# Designing a nanobody against a sigma-70 region 2 protein

The target is an RNA polymerase sigma-70 region 2 domain-containing protein from Planococcaceae.

Target sequence: MTTDERLIIRLSNQEQQSLVDLYDRYSQLLWKISYRAVADDAICEQILRQVFQDVWARPHDFNIGKKLSILLVECCQSKIRLLTMQKSS

Starting nanobody, numbered sequentially rather than by an antibody scheme: EVQLVESGGGLVQPGRSLTLSCAASGFTISSSAMGWYRQAPGKQRELVAAISPVETIYADSVKGRFTISRDNAKNSIYLQMNSLRPEDTALYYCAATLYSDTPEKYWGQGTQVTVSS

A model of the two together, with the target as the first chain:
């Protein structure tokens, strides 16, 4: 069983340390993706917070037959795209 | 080539309903963010509603009256507009953001909605 497979099981069981471990594992990747799109620290922090909130609230959405890394990147990219729709200009 | 084609606009009386449709071609909508904007004469264009794979958002002025939806099989989004008011009169545009690393929006030509007695 991979580290990511164990992480999603622990998240599904609401183990709080699993969220810390997930953040430690993926936060730098997601930050780089967000910062390349939006060069603003506060907005990038908001994007990362929203991604990890979604994982905590709905862990089953991140266990659907794709790699966890891909699902996290897709979630991050979706939030960036929607943020672009919200910008007034 | 990316195209967005709106339809369903028209002249309706206050309190009535309309459904707008936006058919997308040149890309698959399933991972994109899409939405509806409107522009009334003399006003700035404003976001009405947007939808992504993870969430929907609405302008405060339309919450509870308008519903955005998507149908991935038809590669289309819709805007159900209920309880229409004269202030909803505008040219309604479909828009899409396909890429997270490009701030570019793609636009349709628009469909006119006129709410008048």

Every structure here is a prediction, and every verdict on binding is computed from those structures rather than measured.

## CDR3 and CDR2 along the target helix

The binder's T97 rests against target R81 and T84, and its S100 against target Q77 and I80. Would swapping in T97->S/S100->D be an upgrade? No, it is a predicted downgrade, and the starting design remains the baseline. The mutant has no reliable placement on the target. Losing a methyl group or putting a charge beside the target's nonpolar I80 could each be responsible.

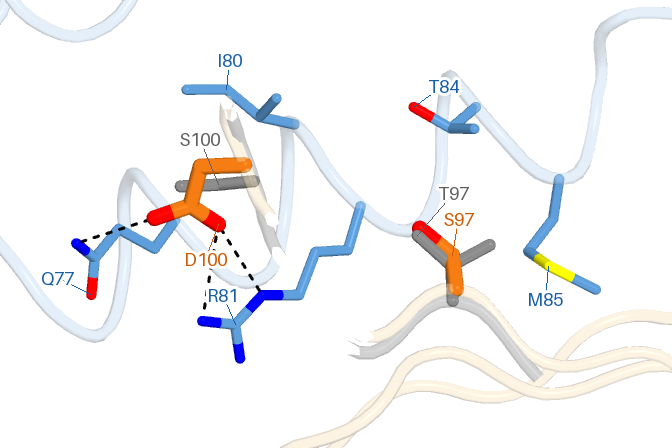
T97->S/S100->D, with old side chains in gray, new ones in orange, and target Q77, I80, R81, T84 and M85 in blue. Here and below, any dashes link polar atoms that lie close in one sampled model; some don't hold up in repeat predictions, and the text doesn't count them.

In CDR2, S52 hydrogen-bonds to target S78 and touches target L82, while the binder's S100 lies on target Q77 and I80. Does S52->G/S100->Y strengthen or weaken the complex? It strengthens the modelled complex, and both mutations enter the baseline.

Y100 keeps the serine's partners and also reaches target I33, whereas G52 gives up the hydrogen bond. Elsewhere in the binder, P53 replaces V54 against target S78, and Y37 trades packing on target M85 for a hydrogen bond to the backbone of target K87. A ring covering two isoleucines is a plausible source of the gain, though the mutations are not tested apart.

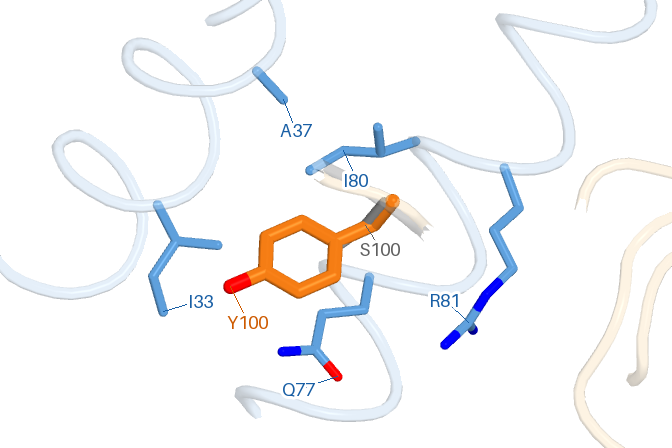
S100->Y with target I33, A37, Q77, I80 and R81.

## CDR1 and CDR3 around target R81

The binder's A33, in CDR1, nestles against target R81 and L82. Does A33->Y leave affinity intact? No, predicted affinity drops sharply, and no convincing complex emerges. The alanine probably sits so close to the helix that a ring has nowhere to go.

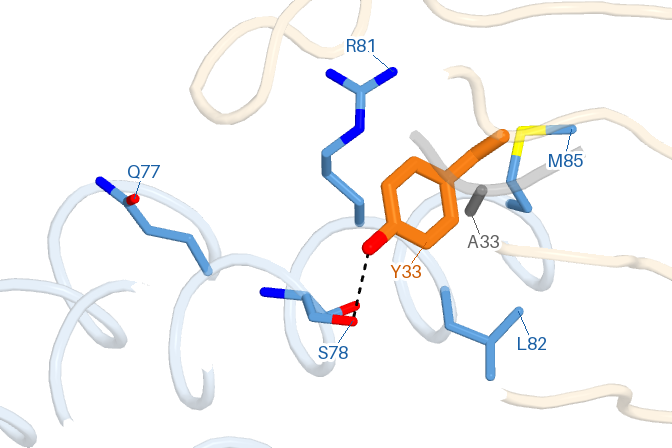
A33->Y with target Q77, S78, R81, L82 and M85.

The baseline's Y100 covers target I33, Q77 and I80. True or false: Y100->I would outperform it. False, the mutant is predicted to fall far short, with no settled binding position. Being hydrophobic is apparently not enough, and a shorter, branched side chain may be unable to lie across this patch as a flat ring does.

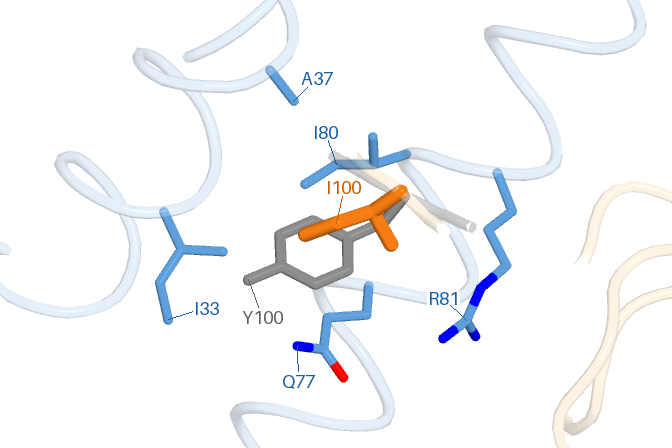
Y100->I beside target I33, A37, Q77, I80 and R81.

Next door in CDR3, Y99 only grazes target R81. Is Y99->N better, worse or the same for binding? Much worse in the prediction, which cannot place the binder with confidence. So slight a contact does not explain the loss, although the tyrosine might help hold the loop in shape.

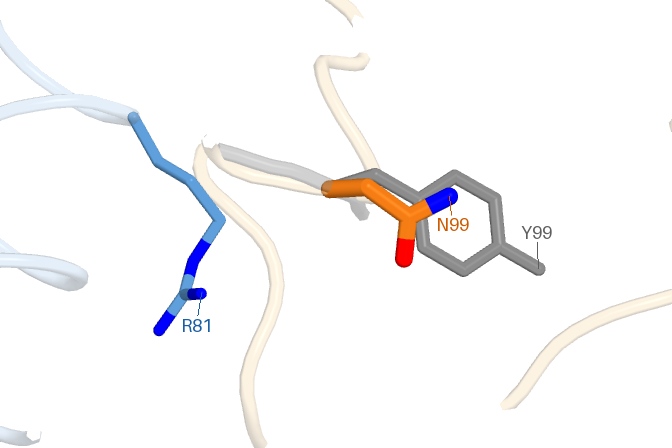
Y99->N near target R81.

The binder's S31 hydrogen-bonds to target R81 through backbone atoms. Suppose we swap in S31->Y: is that an upgrade? No, it is a large computed downgrade, and the docking becomes uncertain. A backbone bond does not in itself require serine, so the likelier trouble is the bulk of the ring.

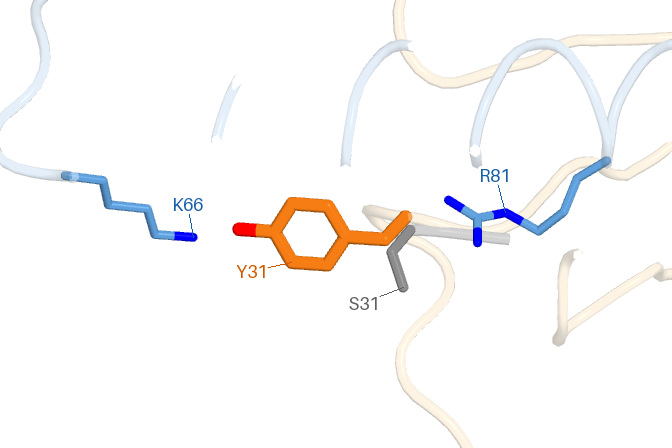
S31->Y with target K66 and R81.

In CDR3, A96 brushes target M85, and Y100 lies over target I33, Q77 and I80. Does A96->T/Y100->H make the complex stronger or weaker? Far weaker, as modelled, with no dependable arrangement of the two chains. Threonine may crowd position 96, and histidine offers a smaller, more polar ring, but their effects cannot be separated here.

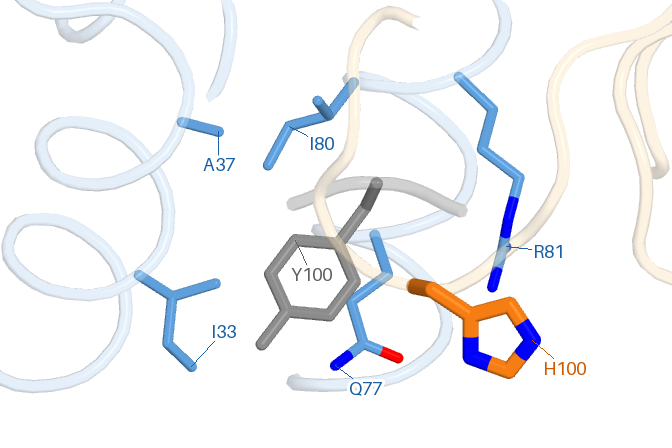
Y100->H laid onto the earlier design's pose, with target I33, A37, Q77, I80 and R81.

## The nonpolar surfaces around target L82 and I80

The binder's A50, in CDR2, makes only glancing contact with target L82 and M85. Does affinity survive A50->M? No, expected affinity falls steeply, and the mutant finds no clear seat on the target. Methionine suits those nonpolar neighbours chemically, so the space is probably too small for it.

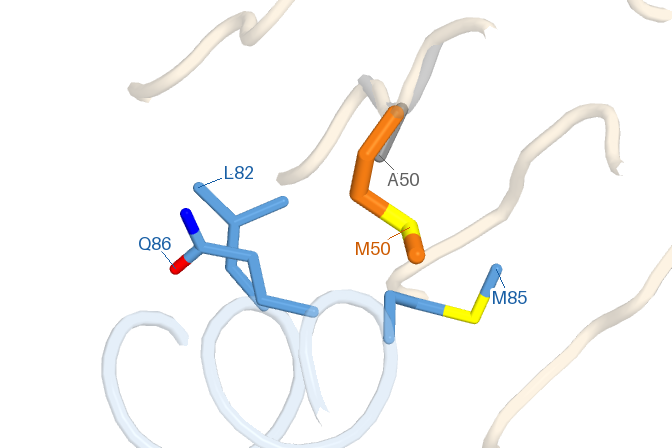
A50->M laid onto the earlier design's pose, with target L82, M85 and Q86.

Back in CDR3, Y100 still touches target I33, Q77 and I80. True or false: Y100->W would beat the baseline. True, it is predicted to bind better, and W100 is carried forward.

The tryptophan retains those contacts and adds target R36 and A37. Its larger ring system probably covers more of the surface between the target's helices, including the alanine methyl and perhaps the hydrocarbon stem of the arginine. As the only mutation, it can take the credit.

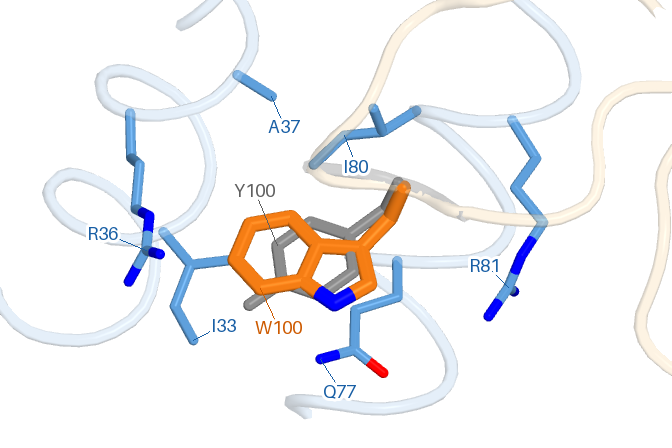
Y100->W with target I33, R36, A37, Q77, I80 and R81.

The binder's A33 sits against target L82 and the positively charged target R81. Is A33->E better, worse or the same? Far worse for predicted binding, with no trustworthy complex to inspect. An opposite charge nearby does not guarantee a salt bridge. Since tyrosine also loses here, a shortage of room is the simplest reading.

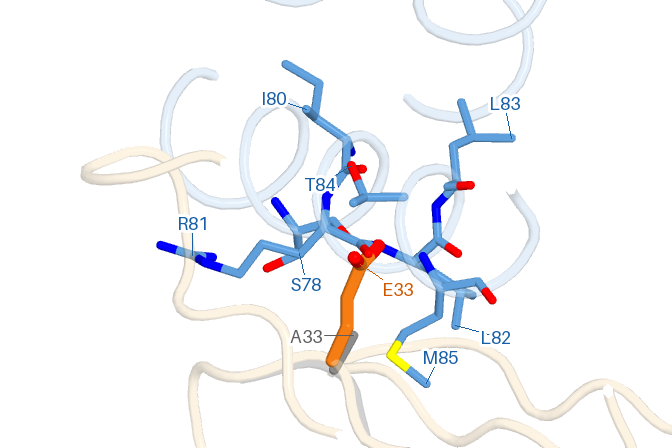
A33->E overlaid on the earlier design's pose, with target residues including S78, R81, L82 and M85.

I57 in CDR2 leans on target L82 and Q86, while P103 in CDR3 just reaches target T84. Would I57->M/P103->T be an upgrade? No, it is a severe predicted downgrade that leaves the binder's position unresolved. Flexible methionine may fit less snugly, or losing proline may loosen CDR3, and either could account for the result.

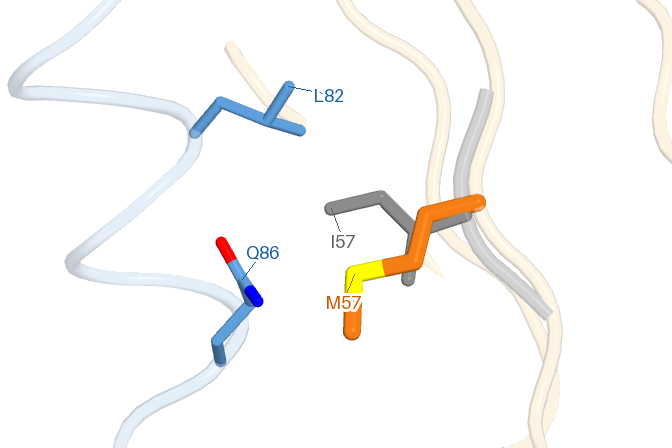
I57->M overlaid on the earlier design's pose, with target L82 and Q86.

## CDR3 and the charged edges

In this baseline, the binder's L98 has little contact with target R81. Does L98->T strengthen or weaken the complex? It greatly weakens the predicted complex, which loses any well-defined geometry. The contacts do not account for this. Leucine may support the loop from within in a way that a small polar residue cannot.

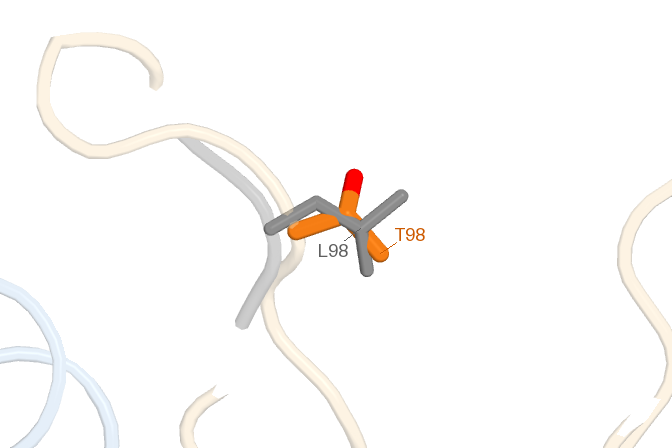
L98->T, with no target residue close enough to be drawn.

The binder's W100 spans target I33, R36, A37, Q77 and I80. Its K105 lies along target M85 and hydrogen-bonds to the backbone of target T84, K87 and S89. Does W100->D/K105->S leave affinity intact? No, computed affinity plunges, and no credible binding mode remains. Aspartate replaces a broad ring with a small charged group, and serine is probably too short to reach the lysine's partners. The share of each is unknown.

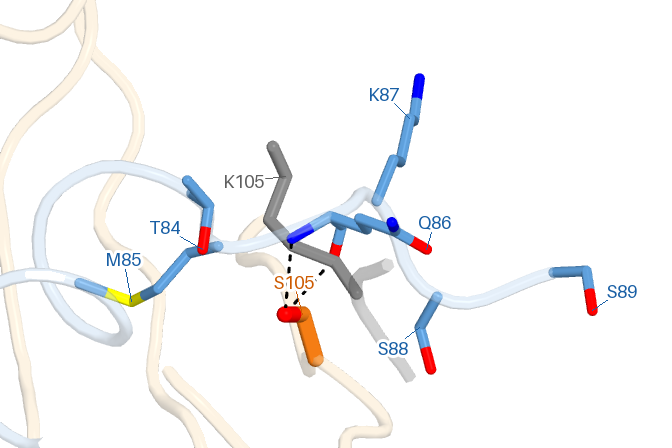
K105->S with target T84, M85, Q86, K87, S88 and S89.

E55 in CDR2 forms a salt bridge with target K79 and touches target L82, but also lies near the like charge of target D54. True or false: E55->F would outperform the baseline. False, it is expected to do much worse, and its placement is unreliable. The salt bridge may well be worth more than any relief from repulsion, and the ring may also fit poorly.

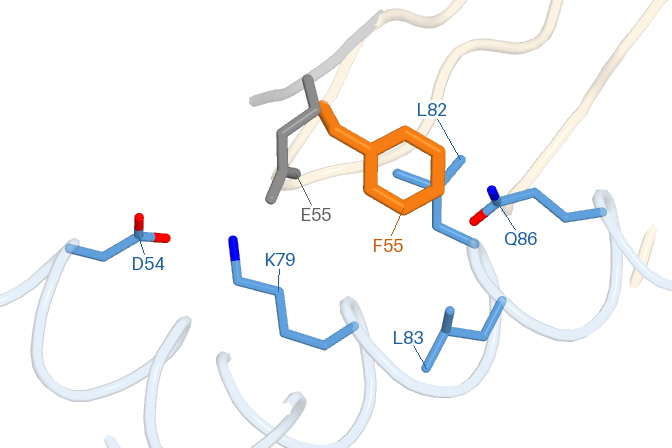
E55->F laid onto the earlier design's pose, with target D54, K79, L82, L83 and Q86.

## The base of CDR3 and target M85

The binder's T97 presses against target R81, T84 and M85. Is T97->V better, worse or the same for binding? Better, by prediction, and V97 joins the baseline.

Valine touches the same residues, so new partners do not explain the gain. It has nearly the shape of threonine, with a methyl in place of the hydroxyl. That probably suits a spot beside methionine, where a hydroxyl would give up water and get little in return.

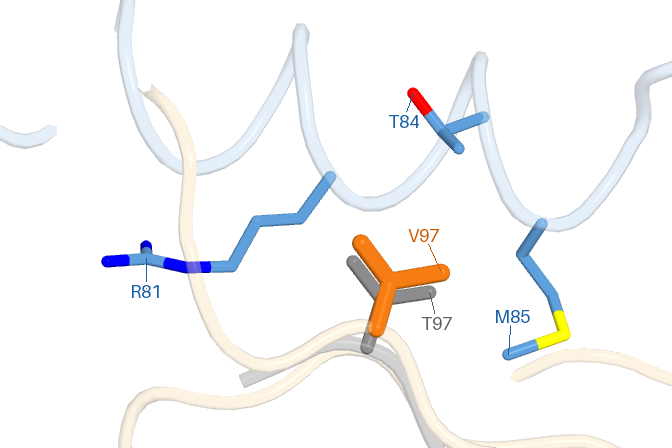
T97->V with target R81, T84 and M85.

The binder's L98 now makes a backbone hydrogen bond to target R81. Suppose L98->Y goes in: would binding get an upgrade? No, it takes a major predicted downgrade, with no assured fit to the target. With both threonine and tyrosine losing, leucine's particular size and nonpolar character may be what positions this stretch of backbone.

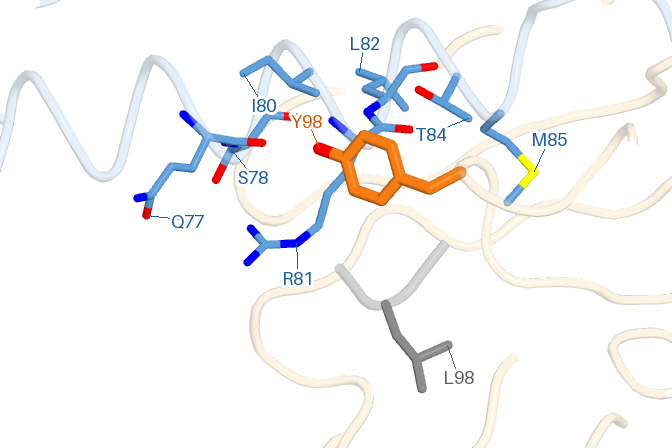
L98->Y overlaid on the earlier design's pose, with target residues including Q77, I80, R81 and T84.

The binder's A96 scarcely meets target M85. Does A96->G strengthen or weaken the complex? Neither: modelled binding is about the same, so the baseline keeps A96. Glycine makes equally slight contact, while the binder's P103 picks up target A37 and its W100 loses target R36. The alanine methyl seems to contribute little.

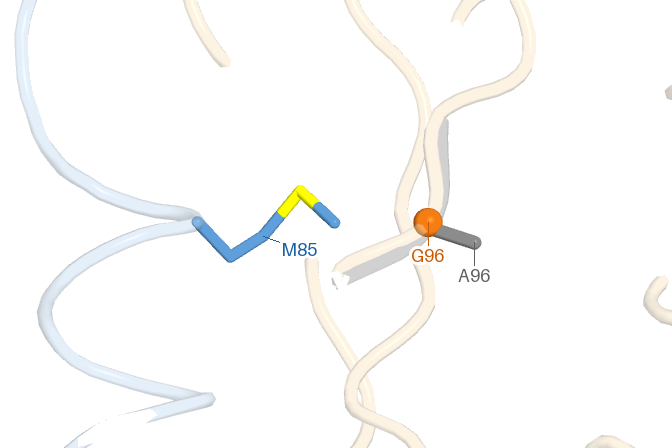
A96->G beside target M85.

The binder's G52 skims target L82, and its K105 rests on target M85 while bonding to the backbone of target T84 and K87. Is affinity preserved with G52->S/K105->E? No, predicted affinity drops.

S52 regains its hydrogen bond to target S78 and its packing on target L82. E105 abandons the lysine's contacts and bonds to target S88. The binder's Y37 and V54 return to their starting contacts, its P53 leaves target S78, its I57 leaves target L82, and its D101 gains a salt bridge with target R36. The new polar contacts apparently do not repay the losses. Lysine can donate hydrogen bonds to the carbonyls at a helix end and glutamate cannot, which is a plausible cause, though S52 may contribute.

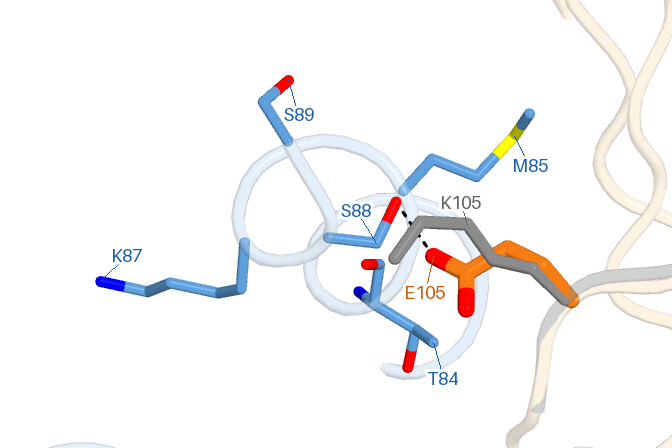
K105->E with target T84, M85, K87, S88 and S89.

The baseline's A96 remains at the fringe of target M85. True or false: A96->V would bind better. False, it is predicted to bind far worse. The binder shifts, V96 has no consistent target contact, and P53 and W100 lose hold of target S78 and R36 respectively. Glycine is tolerated here while valine and the threonine-containing mutant are not, which suggests there is no room for a branched side chain.

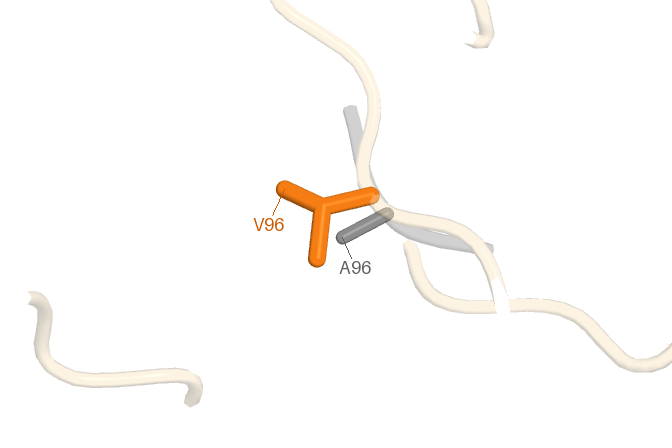
A96->V with the old binder laid onto the new pose and no target residue close enough to be drawn.

## What this target wants from a binder

The best design of the series carries S52->G/T97->V/S100->W. It has a confidently modelled interface and is predicted to bind far better than the start.

Its sequence: EVQLVESGGGLVQPGRSLTLSCAASGFTISSSAMGWYRQAPGKQRELVAAIGPVETIYADSVKGRFTISRDNAKNSIYLQMNSLRPEDTALYYCAAVLYWDTPEKYWGQGTQVTVSS

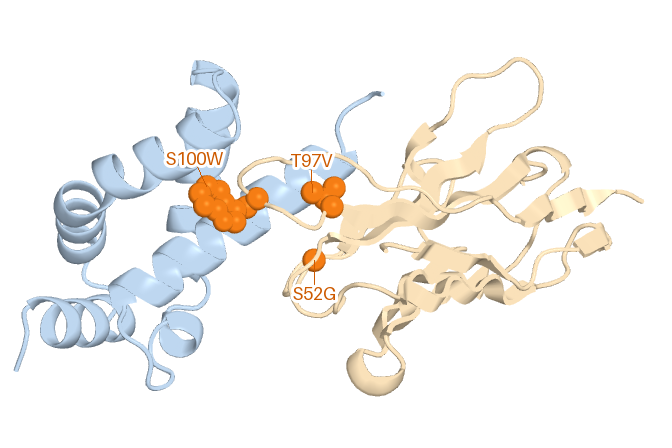
The whole final complex, with the target in pale blue, the binder in pale orange and the side chains that differ from the start as orange spheres.

The predictions favor a binder that lies closely along the target helix from Q77 to Q86 and reaches across to target I33 and R36. CDR3 carries much of that interface. It does best with a large aromatic at position 100, tryptophan above tyrosine, and a compact nonpolar valine at 97 against target R81, T84 and M85.

At the edges, the predictions favor keeping the binder's E55 opposite target K79, and its Y37 and K105 as hydrogen-bond donors to the backbone where the target helix ends. They also favor designs with G52, I57 and P103, although these, like K105, are only tested in paired mutations.

What they disfavor is added bulk at binder positions 31, 33, 50 and 96, even when the chemistry looks complementary, and a branched or acidic side chain in place of the ring at 100. The binder's L98 and Y99 are also best left alone: their side chains show little contact with the target, yet every replacement tried carries a large predicted cost.